Sequence variants of a minibinder against a 4Fe-4S ferredoxin-type protein

The target was a 4Fe-4S ferredoxin-type domain-containing protein from Campylobacterales, or possibly one domain of it.

Target sequence: MGKTGRSGFLGVLSQIFKEESTVIRPPYAVTDATFEECKTCAAACVDVCEEKIIRTDSMGVPFLDFSANGCSGCEKCMEACSPNVLNDPQWFVQAKAHISTMSCMSHHDTICFSCKEPCMENAIVFEGMFRPIIIPDKCTGCGYCIAVCPSAAIAMSA

The starting design was an 89-residue minibinder: NIYFSIFNKKFEKLKEKYEEIVKKNPNRNKKEKRKLYNKASIDFQKFIHKEEALFKELKSKGIISKEEFEEFIYLSYQKNKELFKVLKQ

The site centred on a target loop stretch from Asp109 to Met120, which presented backbone groups and the hydrophobic side chains of Ile111 and Phe113. Target Glu50, Met129, Phe130, Tyr144 and Val148 also took part. The binder met this surface with its second and third helices.

Nothing was tested in an assay, and all structures and effects on binding were model predictions. At each step, a script changed the working design, meaning the best sequence so far, and the variant was compared with it.

Step 1. For binding to the target, R34F with S76K was predicted to be very harmful. Binder Arg34 in helix 2 had rested on target Tyr144, while Ser76 in helix 3 had grazed target Ile111 and Phe113. The variant could not be placed reliably. A long, charged lysine may have fitted poorly beside those hydrophobic residues, but neither change was tested alone.

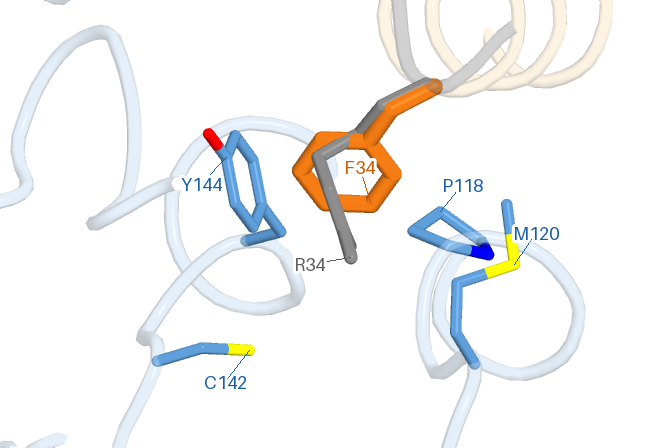
R34F laid onto the earlier pose, with the old side chain gray, the new one orange and target Pro118, Met120, Cys142 and Tyr144 blue. Only one of the repeated predictions is pictured each time, with dashes for its possible hydrogen bonds; the description keeps to bonds found in a majority of the models.

Step 2. Within the binder, the F84E change decreased predicted affinity. Phe84 in helix 3 had lain against target Glu117, and no dependable binding arrangement emerged after its replacement. Loss of the ring's broad packing surface was a likely cause, perhaps compounded by repulsion between the two glutamates.

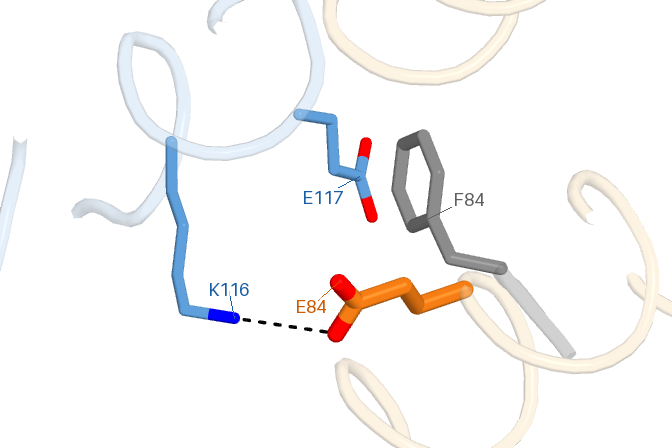
F84E beside target Lys116 and Glu117.

Step 3. The predicted consequence of I42L was largely preserved binding. Binder Ile42 in helix 2 had no consistent partner, and leucine only brushed target Val148. Exchanging similar hydrophobic side chains at the margin of the interface apparently mattered little, and the working design kept isoleucine.

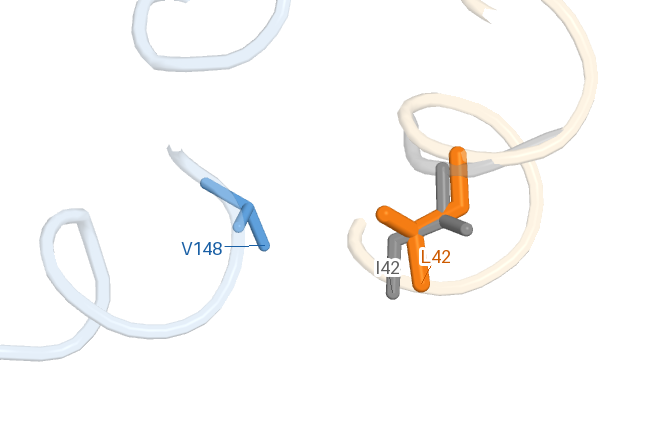
I42L beside target Val148.

Step 4. When Y77I and N80A were introduced, modelled binding weakened. Both binder residues, in helix 3, had contacted target Phe113, and Tyr77 had also reached target Met129. The smaller replacements may have covered this hydrophobic patch less fully, although the variant's placement was too uncertain to show it.

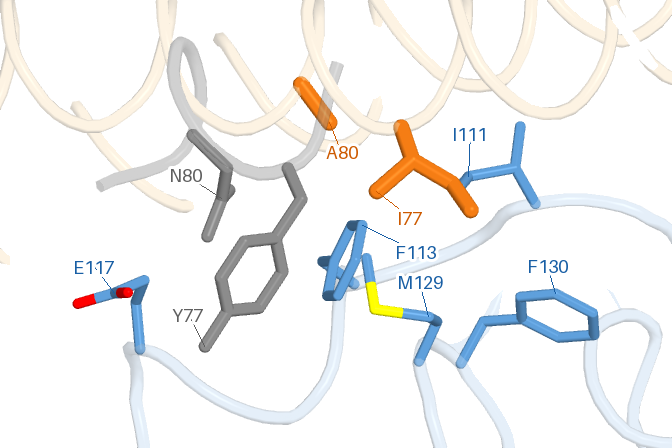
Y77I and N80A with target Ile111, Phe113, Glu117, Met129 and Phe130.

Step 5. For predicted binding, S76D was severely detrimental. Binder Ser76 had sat at the edge of target Ile111 and Phe113, and the aspartate variant yielded no trustworthy complex. Burying a charge beside nonpolar groups costs favorable interactions with water, which could explain both this result and that of the lysine-containing variant in step 1.

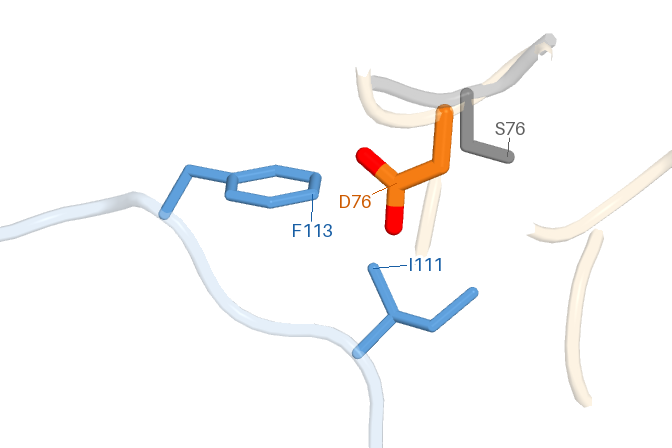
S76D laid onto the earlier pose, near target Ile111 and Phe113.

Step 6. Together, the E52N and F84D changes lowered the binder's computed affinity. Glu52 in helix 2 had lain along target Thr110 and Ile111 and hydrogen-bonded to the Ile111 backbone. The new contacts could not be assigned. Asparagine may have been too short to keep that bond, and aspartate replaced the ring facing target Glu117 with a like charge, so either could have contributed.

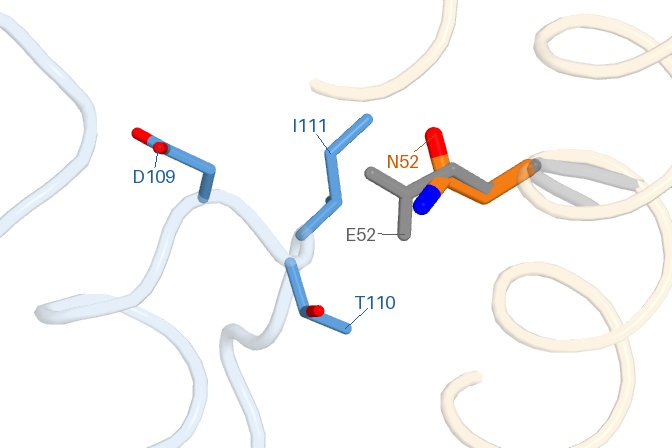
E52N laid onto the earlier pose, near target Asp109, Thr110 and Ile111.

Step 7. The expected result of K31L with Y77I was roughly unchanged binding, and neither was kept. In binder helix 2, Leu31 touched target Glu51 in place of the lysine's salt bridge to Glu50. Binder Ile77 retained the tyrosine's contacts with target Phe113 and Met129. This suggested that the salt bridge was dispensable and that N80A was the likelier liability in step 4.

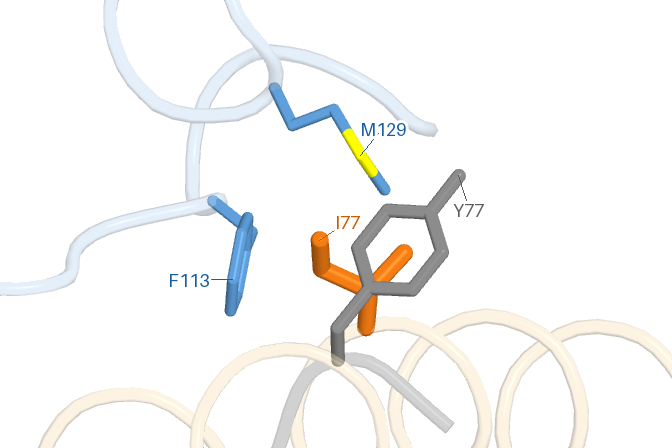
Y77I with target Phe113 and Met129.

Step 8. Once K31R and I73A were introduced, predicted binding improved greatly, and both entered the working design. Binder Lys31 had formed a salt bridge with target Glu50, whereas arginine hydrogen-bonded to that residue's backbone and paired with Glu51. In binder helix 3, Ala73 kept the isoleucine's contact with target Phe130 but not with Ile111. The gain could have come from arginine's additional hydrogen-bond donors, from reduced crowding around alanine, or from both.

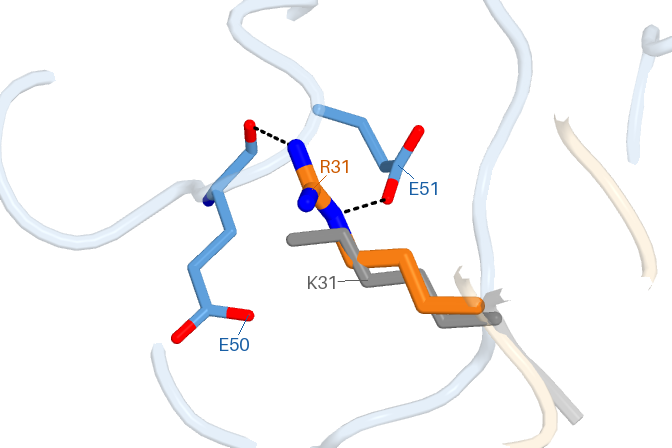
K31R beside target Glu50 and Glu51.

Step 9. For binding to the target, Q45R was computed to be highly damaging. Gln45 in binder helix 2 had hydrogen-bonded to the backbone of target Ile111 and Phe113 while resting on Cys112. With arginine, no reliable arrangement was found. A glutamine amide both donates and accepts hydrogen bonds, a pairing that the longer, donor-only arginine side chain probably could not reproduce.

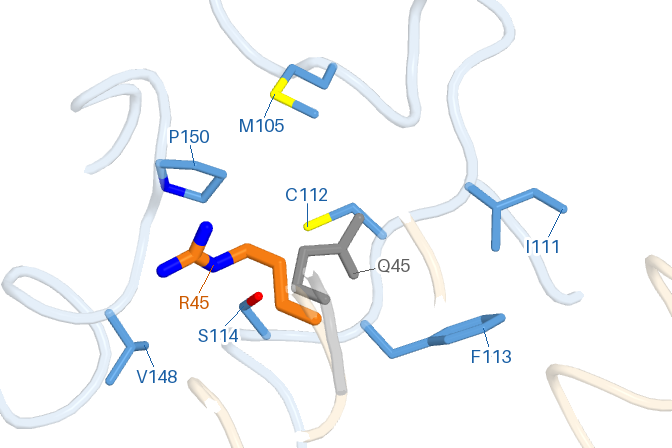
Q45R among target residues including Ile111, Cys112, Phe113 and Ser114.

Step 10. Within the binder, the R31Q change left predicted affinity about the same, so Arg31 stayed. Glutamine hydrogen-bonded to target Glu51, replacing both the salt bridge and the bond to the Glu50 backbone. A positive charge thus seemed unnecessary here, which raised the possibility that I73A had contributed in step 8.

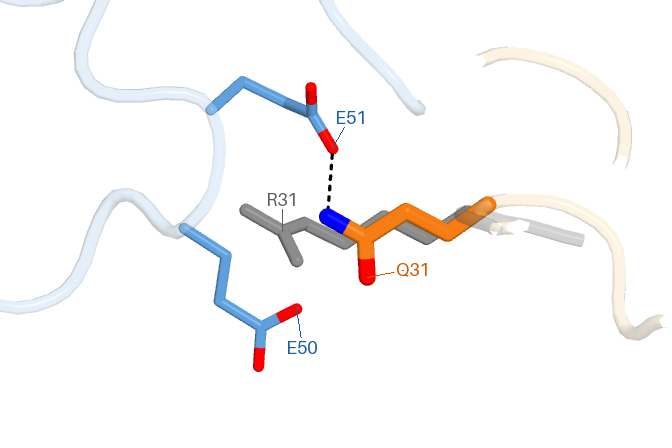
R31Q beside target Glu50 and Glu51.

Step 11. The modelled consequence of E52K was much weaker binding. Binder Glu52 had contacted target Thr110 and Ile111, and the lysine variant could not be positioned with confidence. Lysine cannot accept a backbone hydrogen bond as a carboxylate can, so losing the bond to Ile111 was a plausible cause.

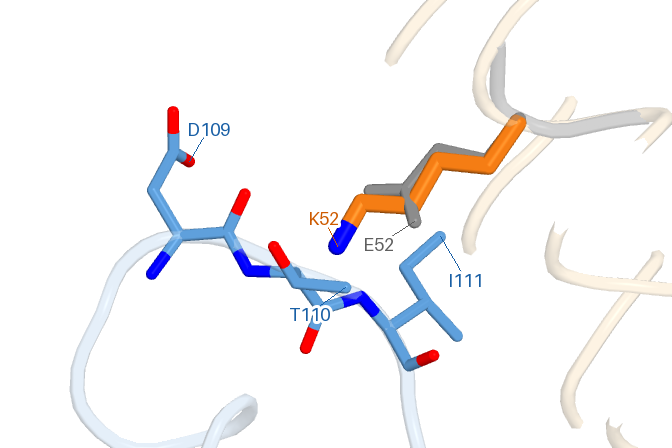
E52K laid onto the earlier pose, near target Asp109, Thr110 and Ile111.

Step 12. When F72Y and F84L were introduced, predicted binding weakened sharply. These phenylalanines in binder helix 3 had rested on target Ile111 and Glu117, respectively, and the variant's contacts remained unresolved. Tyrosine may have brought a hydroxyl into a nonpolar contact, and leucine lacked the flat ring, but their effects could not be separated.

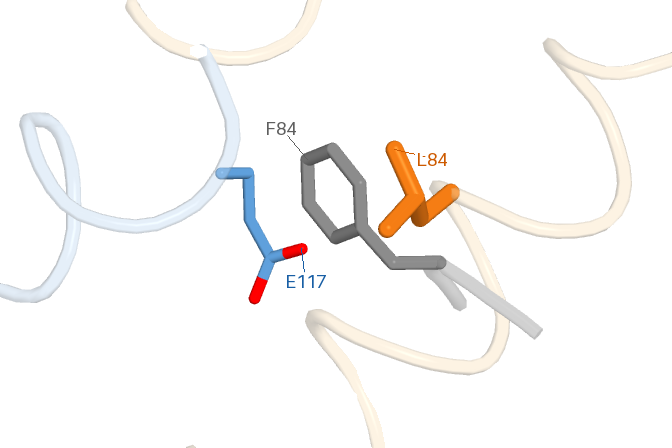
F84L beside target Glu117.

Step 13. For predicted binding, R34Q was strongly beneficial, and it was carried forward. Binder Gln34 kept the contacts that arginine had made with target Met120 and Tyr144 and added a hydrogen bond to the backbone of target Pro118. The shorter, neutral amide appeared well sized to reach the loop without sacrificing packing.

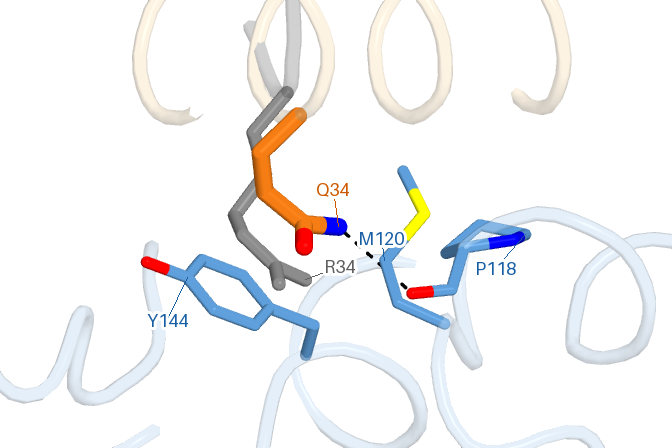
R34Q with target Pro118, Met120 and Tyr144.

Step 14. The Q34Y and F44D changes greatly reduced the binder's expected affinity. Tyrosine removed the amide that had bonded to target Pro118, while aspartate replaced a helix 2 ring that had leaned on target Phe113. No credible complex was obtained. Either the added bulk or a charge facing an aromatic surface could have been responsible.

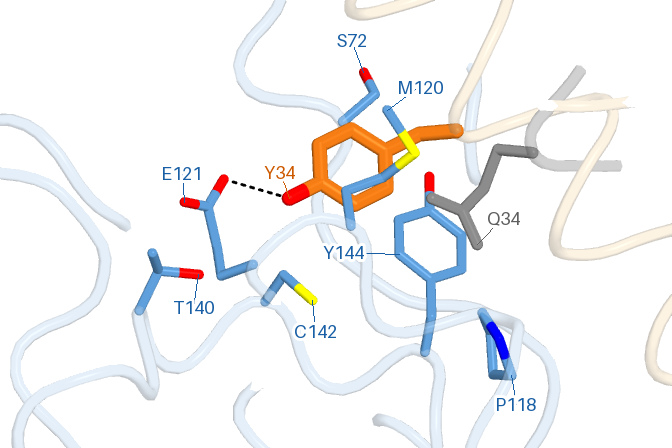
Q34Y among target residues including Pro118, Met120 and Tyr144.

Step 15. The computed effect of F84K was a large loss of binding. Binder Lys84 still touched target Glu117 and gained hydrogen bonds to Asn122 and the backbone of Lys116 and Cys119. However, binder Asn38 and Ile42 both lost the contact with target Val148 that they had in the working design. The new polar bonds may have shifted the binder at the expense of packing along helix 2.

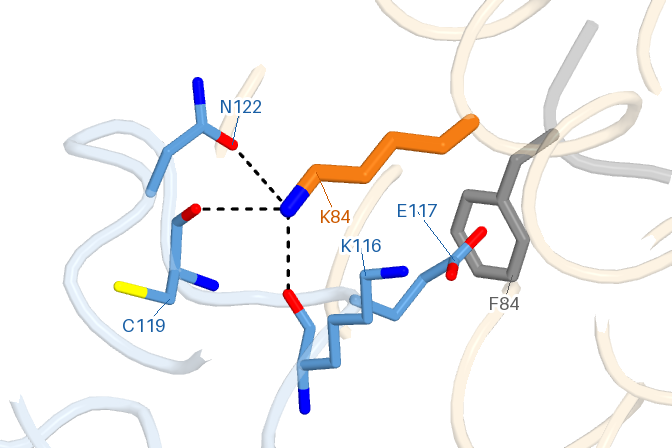
F84K with target Lys116, Glu117, Cys119 and Asn122.

Step 16. With R28L and E52I introduced, modelled binding fell steeply. Binder position 28, in a loop, made no lasting target contact before or after. Binder Ile52 still touched target Ile111 but lacked the glutamate's backbone hydrogen bond and Thr110 contact. Binder Ile48 also parted from Ile111, and a new salt bridge from binder Lys88 to target Glu117 did not compensate. The contacts implicated E52I, although it was not tested alone.

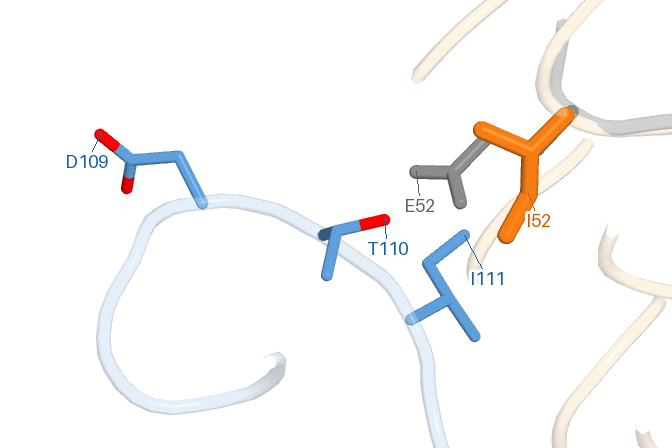
E52I with target Asp109, Thr110 and Ile111.

Step 17. For binding to the target, S41R was predicted to be very harmful. Ser41 in binder helix 2 had hydrogen-bonded to the backbone of target Ser114 and nestled against Pro118. The variant had no well-defined placement, probably because arginine could not fit where the helix approached the loop so closely.

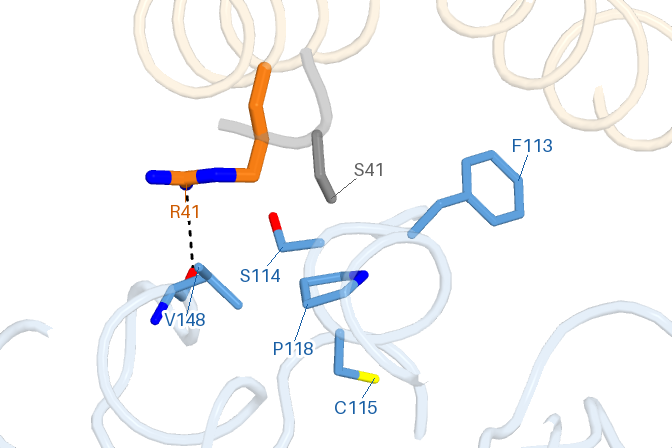
S41R among target Phe113, Ser114, Cys115, Pro118 and Val148.

The best design overall came from step 13. It carried K31R, R34Q and I73A, had a confidently modelled interface, and was predicted to bind far better than the starting design.

Final sequence: NIYFSIFNKKFEKLKEKYEEIVKKNPNRNKREKQKLYNKASIDFQKFIHKEEALFKELKSKGIISKEEFEEFAYLSYQKNKELFKVLKQ

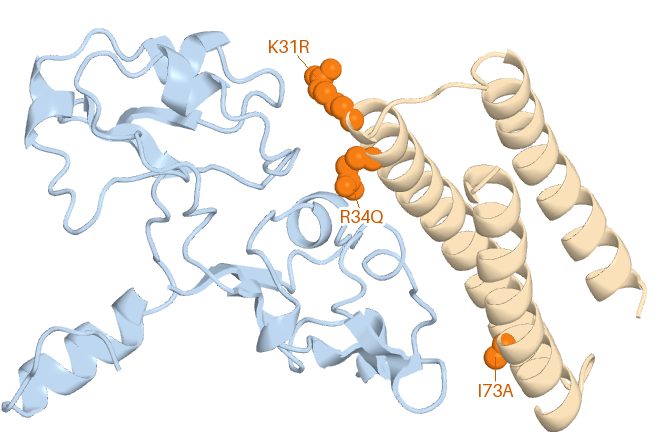
The final complex, with the target pale blue, the binder pale orange and the side chains changed by K31R, R34Q and I73A as orange spheres.

The predictions favored a binder whose second helix offered polar side chains of suitable length to the backbone of the target loop. Binder Gln34, Ser41, Gln45 and Glu52 filled this role, calling for an amide at 34 and 45, a small hydroxyl-bearing residue at 41 and a carboxylate at 52. Binder Lys56 also bonded to this backbone but was never varied. Around these bonds, binder Phe44, Ile48, Phe72, Tyr77 and Asn80 covered target Ile111 and Phe113, and phenylalanine was the best residue tried at binder position 84. Alanine at 73 was favored in combination with arginine at 31, although position 31 also accepted glutamine.

The predictions disfavored arginine at binder positions 41 and 45, replacement of Glu52, a charge of either sign at 84, and variants that put a charge at 44 or 76, beside the target's hydrophobic patch. An added hydrogen bond was favored when the surrounding packing survived, as with Gln34, but not when packing elsewhere was lost, as with Lys84.